# Shaping an antibody against a YokE-like PH domain-containing protein

The starting design is an antibody Fv that finds no reliable placement on its target, a YokE-like PH domain-containing protein from Bacillaceae. Every structure and every verdict on binding here comes from computation rather than measurement.

Target sequence: MGQRRDLKELSMYLEEDERIFLYVQSKLDERNGILGVTQNRILFTHKPLMKPAYLDTTSYDSIDYILYTEGTGEGELSIHMNNGDIKYVTSHRLIHLKGVSDIVRMFVNNHQRDLLFRNTFNRKQLLE

Starting design: VH: EVQLVQSGAEVKKPGSSVKVSCKASGYTFSDYAISWVRQAPGQGLEWMGEIHEVLGTAYYAQKFQGRVTITADESTSTAYMELSSLRSEDTAVYYCARNMPGFWLILEYWGQGTLVTVSS VL: NFMLTQPHSVSESPGKTVTISCTRSSGSIDDMYVQWYQQRPGSAPTTVIYRDSKRPSGVPDRFSGSIDSSSNSASLTISGLKTEDEADYYCQSIDVDLFSAVFGGGTKLTVL

Modelled complex:
């Protein structure tokens, strides 16, 4: 039942054109909650019954790379930020956390491709 | 155990509307999105839209924007698809399908289909 | 937006292997997951592959999915063909920009 509260809270932070592609019950740096993946960012929230919600967001352009590992019954996604910080997400929902890893890698690569395209286009304009 | 049971076949006249229901059982209805997919006779599958009740938003394929309305009622565990301004081209079998848990647009369980025939 | 192109039909003998292709017309096949659905005559579709290569519980391991980035395509491979595999097969991906599922045109598999 806390998952439903967390998911509803997550949806309240979405921008008008922002859509969740995947969500998973997880821990972010040992805090229980729900992680959601959109086309723009990773969100993590927890809404306790009688306390303020916790929110963490990570835009794809702030991510250097991610790594996914599995132990017995638990997966870990480490998010390596451009500034050198690392965020750790763990979950017993292995299928979903692996899916998060796959989708986040695709969106990070897409953002890096868009940056490369913009830089390549600007470079081409200068040489022409 | 997961079941999606749809309403019965319908015959409609051009210009009218149809509302197809999809009653879900065997899981917590509000935790999963329901998609609607249609199939004209002898043709392939065509996605129409979806709804996720907790996320509160229905999404529609561009082709159907303005003609389709997808709703859900958690109290009855039932999703609905209403298509208006019917034409003969809308003759098809209409399916509801539940998304895989936590995934968007990965269809896991399908209803039995509802034939909608649009004829004068 | 993009289209997914499949052969209209394929046929093969029991015990043999068939591969059904699914080619994406624009953008990269790697942008989003590819699913495969089986539809036997007179029945609703069922999911045989999700997330490019994963099998739902109950789907035999003779069904496999793969991605070929160089040809911008996905493939469904069915080995050890059985007469019960005779069906229509649809690939499906996701257009992130349109928030829409995109289906291939479907392939009729005949097992002779």
């Amino acid at each position: 039942m806390g998952q439903r509260r967390d998911l509803k809270e997550l949806s309240m932070y979405l921008e008008e054109d922002e859509r969740i592609f995947l969500y998973v019950q997880s821990k972010l740096d040992e805090r229980n909650g729900i992680l959601g993946v959109t086309q723009n960012r990773i969100l993590f929230t927890h809404k306790p019954l009688m306390k303020p919600a916790y929110l963490d967001t990570t835009s794809y352009d702030s991510i250097d790379y991610i790594l996914y590992t599995e132990g017995t019954g638990e997966g870990e996604l480490s998010i390596h930020m451009n500034n050198g910080d690392i965020k750790y997400v763990t979950s017993h929902r292995l299928i979903h956390l692996k899916g998060v890893s796959d989708i986040v890698r695709m969106f990070v690569n897409n953002h890096q491709r868009d940056l490369l395209f913009r830089n390549t286009f600007n470079r081409k304009q200068l040489l022409e | 155990e997961v079941q999606l049971v749809q309403s019965g076949a319908e015959v409609k006249k051009p210009g009218s509307s149809v509302k197809v229901s999809c009653k879900a059982s065997g899981y917590t209805f509000s935790d999963y999105a329901i998609s609607w997919v249609r199939q004209a006779p002898g043709q392939g599958l065509e996605w129409m839209g979806e709804i996720h009740e907790v996320l509160g938003t229905a999404y529609y394929a561009q082709k159907f924007q303005g003609r389709v309305t997808i709703t859900a009622d958690e109290s009855t565990s039932t999703a609905y698809m209403e298509l208006s301004s019917l034409r003969s081209e809308d003759t098809a079998v209409y399916y509801c399908a539940r998304n895989m848990p936590g995934f968007w647009l990965i269809l896991e369980y399908w209803g039995q289909g509802t034939l909608v025939t649009v004829s004068s | 937006n993009f289209m997914l192109t499949q052969p209209h039909s394929v046929s093969e003998s029991p015990g043999k292997t068939v591969t059904i292709s699914c080619t994406r017309s624009s953008g990269s096949i790697d942008d989003m997951y590819v699913q495969w659905y089986q539809q036997r005559p007179g029945s609703a579709p069922t999911t045989v592959i999700y997330r490019d290569s994963k099998r739902p519980s109950g789907v035999p391991d003779r069904f496999s999915g793969s991605i070929d980035s160089s040809s911008n395509s996905a493939s469904l491979t069915i080995s050890g063909l059985k007469t019960e595999d005779e069906a229509d097969y649809y690939c499906q991906s996701i257009d992130v920009d349109l928030f829409s599922a995109v289906f291939g045109g479907g392939t009729k598999l005949t097992v002779l």

VH and VL are the binder's heavy and light variable domains, each numbered sequentially. Every mutant is compared with the baseline, the best design so far.

## 1. VH Gly102

Does methionine in place of VH Gly102 lose or gain affinity? It loses predicted affinity and is dropped. This adds a flexible, nonpolar side chain to CDR-H3, but neither version docks reliably, so contacts cannot explain the loss.

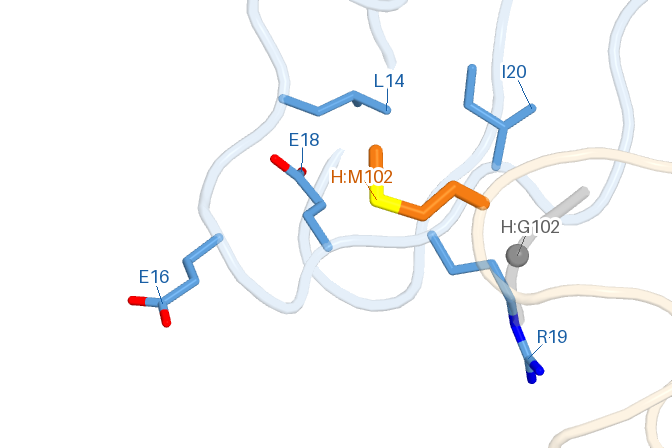
Methionine (orange) in place of VH Gly102 (gray, overlaid on the new pose), with target Glu18, Arg19 and Ile20 in blue. The close-ups each come from a single predicted structure, whose polar contacts are dashed; the description keeps to bonds found in a majority of the models.

## 2. VH Leu55 and Gly102

Do phenylalanine in place of VH Leu55 and histidine in place of VH Gly102 weaken or strengthen the grip? The modelled grip is essentially unchanged, and the baseline stays. With new rings in CDR-H2 and CDR-H3, the pose remains uncertain.

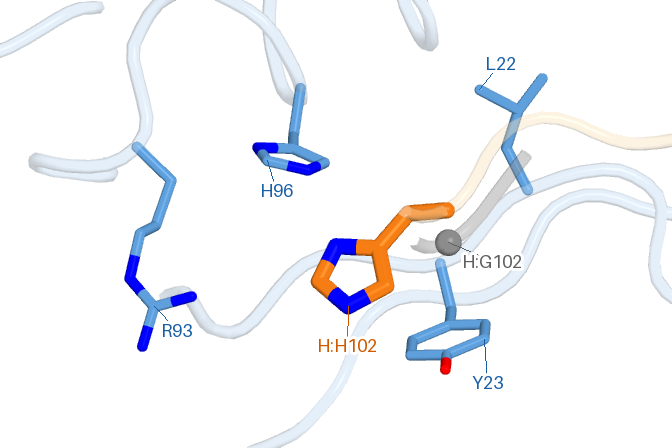
Histidine in place of VH Gly102, with target Leu22, Tyr23, Arg93 and His96.

## 3. VH Pro101

Imagine glycine in place of VH Pro101: how would affinity compare? It is predicted to be lower, so proline stays. Glycine may loosen CDR-H3, though there is no dependable pose to support that inference.

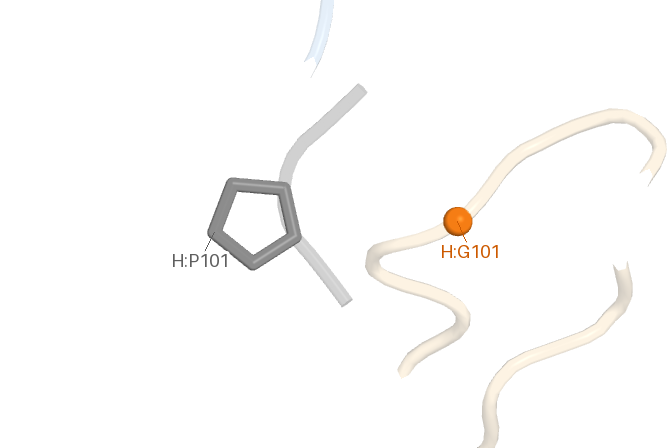
Glycine in place of VH Pro101, with the old binder overlaid on the new pose.

## 4. VH His52

Is affinity lost or gained with phenylalanine in place of VH His52? Neither, the prediction says, and histidine stays. Making this CDR-H2 ring nonpolar leaves the binder's placement unresolved.

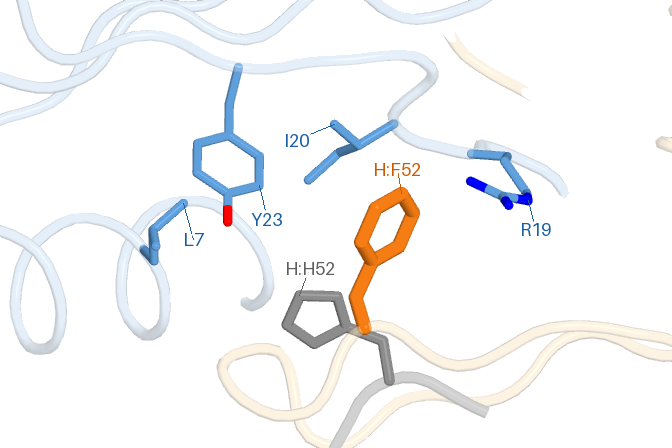
Phenylalanine in place of VH His52, with target Leu7, Arg19, Ile20 and Tyr23.

## 5. VH Asp31 and Pro101

Do threonine in place of VH Asp31 and glycine in place of VH Pro101 loosen or tighten the grip? They loosen the computed grip, and both are dropped. With no trustworthy pose, we learn only that removing this CDR-H1 charge does not rescue the glycine substitution.

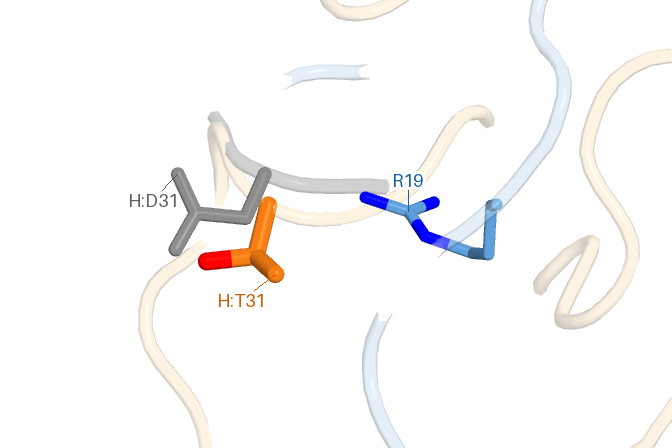
Threonine in place of VH Asp31, with target Arg19 and the old binder overlaid on the new pose.

## 6. VL Met32

Suppose we put aspartate in place of VL Met32: how does affinity compare? Predicted affinity is lower, so methionine stays. A charge may suit this CDR-L1 position less than a nonpolar chain, but neither pose is reliable enough to tell.

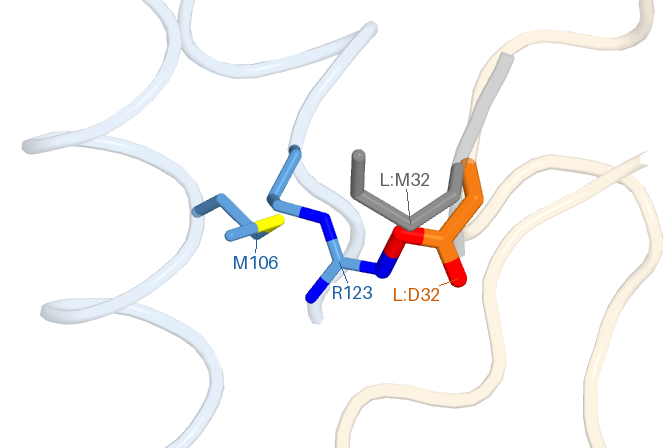
Aspartate in place of VL Met32, with target Met106 and Arg123 and the old binder overlaid on the new pose.

## 7. VH Trp104

Does methionine in place of VH Trp104 lose or gain affinity? It gains a great deal of predicted affinity, and this mutant becomes the baseline.

The binder now has a well-defined pose. In CDR-H3, VH Met104 forms a backbone-to-backbone hydrogen bond with target Phe21 and rests against target Phe21 and Tyr23, both strand residues. A slender, flexible side chain plausibly fits against these rings and lets the backbones meet where bulky tryptophan could not.

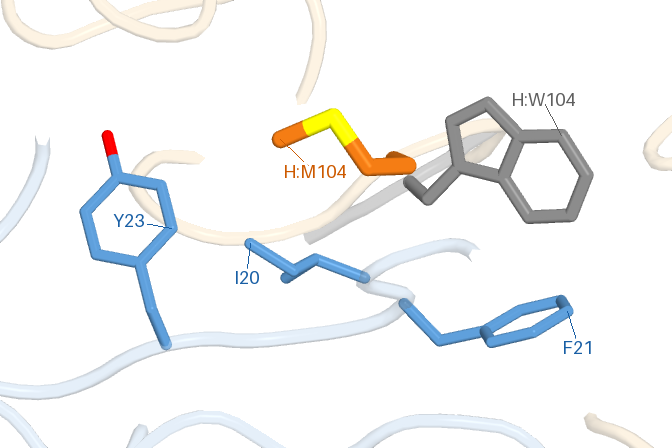
Methionine in place of VH Trp104, with target Ile20, Phe21 and Tyr23.

## 8. VH Leu55

Does histidine in place of VH Leu55 weaken or strengthen the grip? It weakens the modelled grip sharply, so leucine stays.

This CDR-H2 leucine nestles against target Leu7 and Ile20, whereas histidine keeps only Leu7. Farther away, VL Met32 leaves target Ile103, and VL Arg51 loses its hydrogen bond to the backbone of target Ile95. A polar ring probably suits this hydrophobic patch poorly and shifts the whole binder.

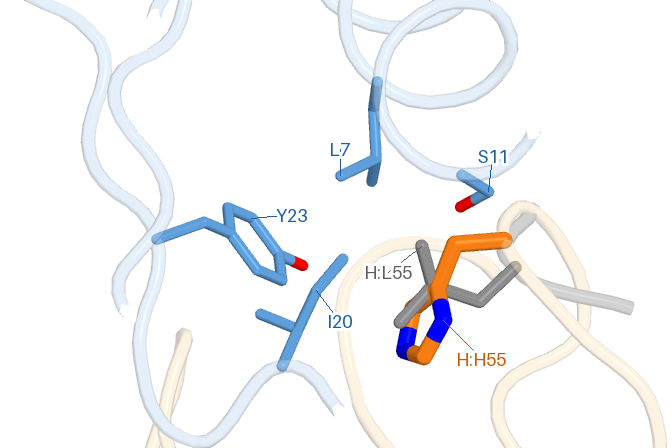
Histidine in place of VH Leu55, with target Leu7, Ser11, Ile20 and Tyr23.

## 9. VL Asp30

Picture isoleucine in place of VL Asp30: how would affinity compare? It is predicted to be comparable, and the baseline stays.

The CDR-L1 aspartate only grazes target Met106, and isoleucine finds no lasting partner. VL Met32 also loses contact with target Ile103. Position 30 seems too peripheral for a hydrophobic side chain to help.

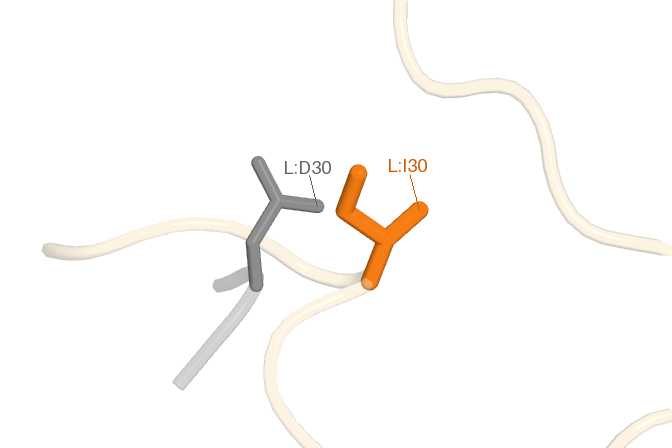
Isoleucine in place of VL Asp30, with no target residue near enough to show.

## 10. VH Pro101

Is affinity lost or gained with glutamate in place of VH Pro101? Predicted affinity rises, and the substitution joins the baseline.

Glutamate keeps the backbone hydrogen bond to target His96 and adds a salt bridge with target Arg93. Meanwhile, VL Met32 moves from target Phe107 to Phe21. The charge pairing is the likely benefit: glycine, which also removes proline but offers no charge, fares worse in the starting design.

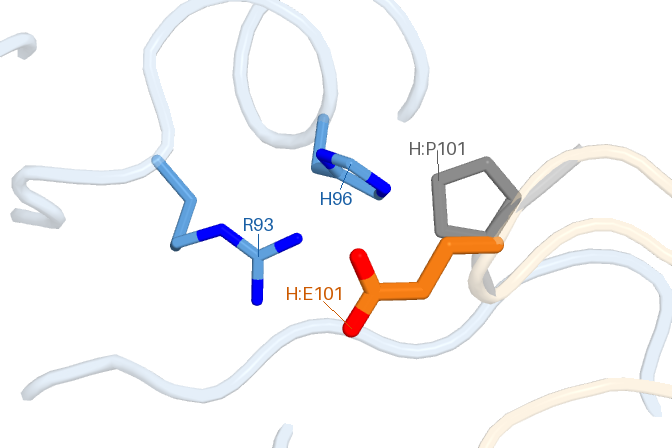
Glutamate in place of VH Pro101, with target Arg93 and His96.

## 11. VL Asp30 and Lys54

Do glycine in place of VL Asp30 and glutamate in place of VL Lys54 loosen or tighten the grip? They tighten the computed grip, and both are carried forward.

Glycine gives up a faint touch on target Met106, and position 54, in CDR-L2, has no stable target contact before or after. Other contacts rearrange: VL Asp31 and Met32 settle against target Met106, while VL Tyr33 moves from there to target Gly99. VL Met32 leaves target Phe21, and VL Arg51 loses its hydrogen bond to target Ile95. Glycine may let CDR-L1 reseat itself, but neither substitution is tested alone, so the credit belongs to the pair.

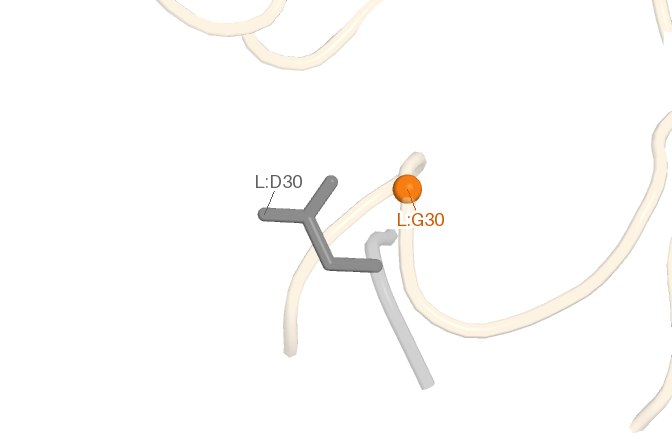
Glycine in place of VL Asp30, with no target residue near enough to show.

## 12. VH Phe103

Imagine histidine in place of VH Phe103: how would affinity compare? Predicted affinity is roughly unchanged, and phenylalanine stays.

Either ring lies against target Leu22 and His96, suggesting that shape matters more than polarity at this CDR-H3 position. Elsewhere, VL Asp31 gains a salt bridge with target Arg113, and VL Arg51 recovers its hydrogen bond. VL Tyr33 returns from target Gly99 to Met106, which VL Asp31 and Met32 release. These exchanges may cancel out.

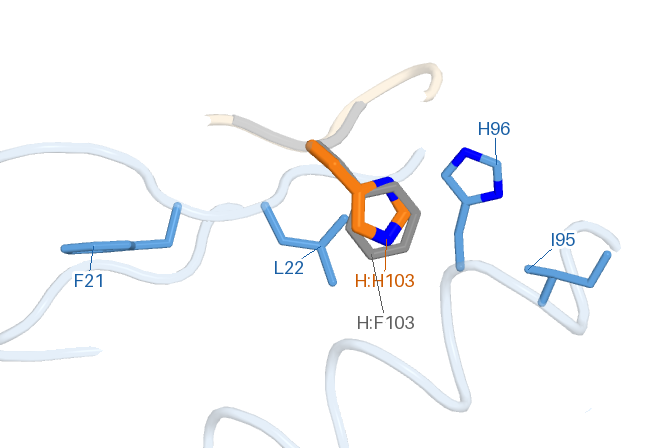
Histidine in place of VH Phe103, with target Phe21, Leu22, Ile95 and His96.

## 13. VL Arg51 and Phe99

Do valine in place of VL Arg51 and isoleucine in place of VL Phe99 lose or gain affinity? Neither gain nor loss is predicted, so the baseline stands.

In CDR-L3, isoleucine covers target Arg19 and Phe21 as phenylalanine does. In CDR-L2, the short valine only brushes target Ile95, on which arginine rests. VL Glu54 now reaches that residue, perhaps compensating, while VH Met104 loses contact with target Tyr23.

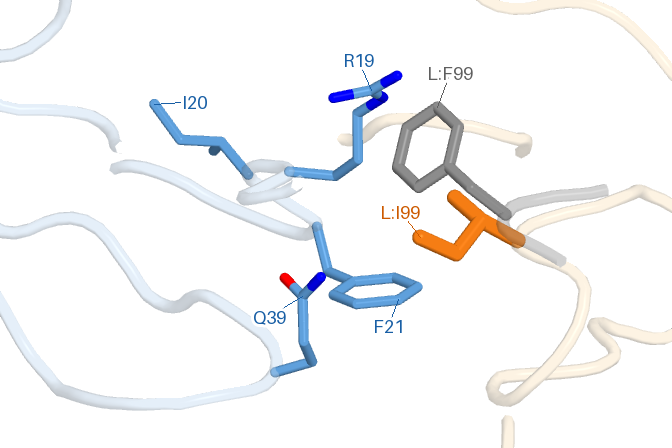
Isoleucine in place of VL Phe99, with target Arg19, Ile20, Phe21 and Gln39.

## 14. VH Gly102

Does leucine in place of VH Gly102 weaken or strengthen the grip? It greatly weakens the predicted grip, so glycine stays.

Glycine's backbone hydrogen-bonds to the backbone of target Tyr23. Leucine loses that bond and leans on target His96 instead. New contacts form between VH Glu101 and target His96, VH Phe103 and target Ile103, and VL Met32 and target Phe107, but CDR-L1 loses its packing against target Met106 and Gly99.

A side chain here probably pushes CDR-H3 off the strand. Methionine's earlier loss is consistent with this, while histidine's neutral result says little, since it comes with a second substitution and an uncertain pose.

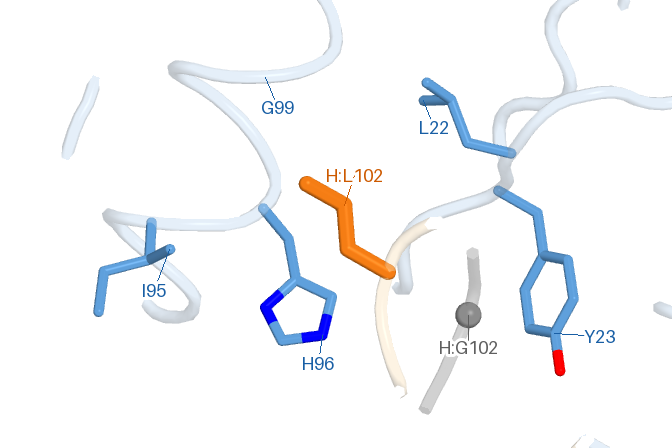
Leucine in place of VH Gly102, with target Leu22, Tyr23, Ile95, His96 and Gly99.

## What the predictions favor

The best design overall is mutant 11, with a confident modelled interface and far better predicted binding than the start. It carries methionine in place of VH Trp104, glutamate in place of VH Pro101, glycine in place of VL Asp30 and glutamate in place of VL Lys54.

Final design: VH: EVQLVQSGAEVKKPGSSVKVSCKASGYTFSDYAISWVRQAPGQGLEWMGEIHEVLGTAYYAQKFQGRVTITADESTSTAYMELSSLRSEDTAVYYCARNMEGFMLILEYWGQGTLVTVSS VL: NFMLTQPHSVSESPGKTVTISCTRSSGSIGDMYVQWYQQRPGSAPTTVIYRDSERPSGVPDRFSGSIDSSSNSASLTISGLKTEDEADYYCQSIDVDLFSAVFGGGTKLTVL

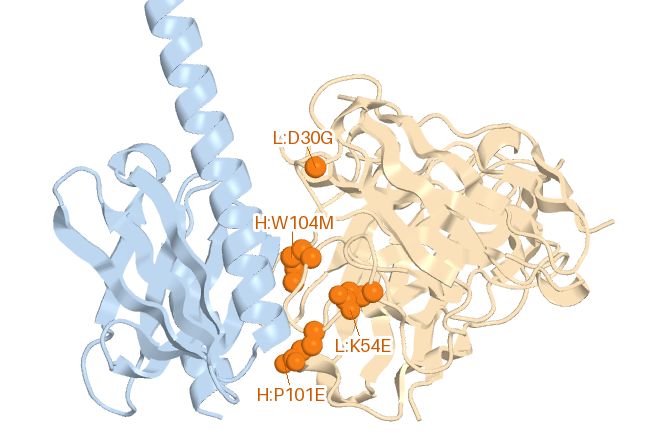
The final complex, with the target pale blue, the binder pale orange and the side chains that differ from the start as orange spheres.

Above all, the predictions favor a CDR-H3 that pairs its backbone with the target strand from Phe21 to Tyr23. That means glycine at VH 102 and a slim, nonpolar methionine at VH 104. Beside them, they favor a ring at VH 103 and an acidic side chain at VH 101, facing target Arg93.

Around this core, they favor hydrophobic cover: VH Leu55 on target Leu7 and Ile20, VL Met32 on target Ile103 and Met106, and nonpolar CDR-L3 residues on target Phe21. VL Gly30 and Glu54 help as a pair, apparently indirectly.

The choices they disfavor are tryptophan at VH 104, leucine or methionine at VH 102, glycine at VH 101, histidine at VH 55 and aspartate at VL 32.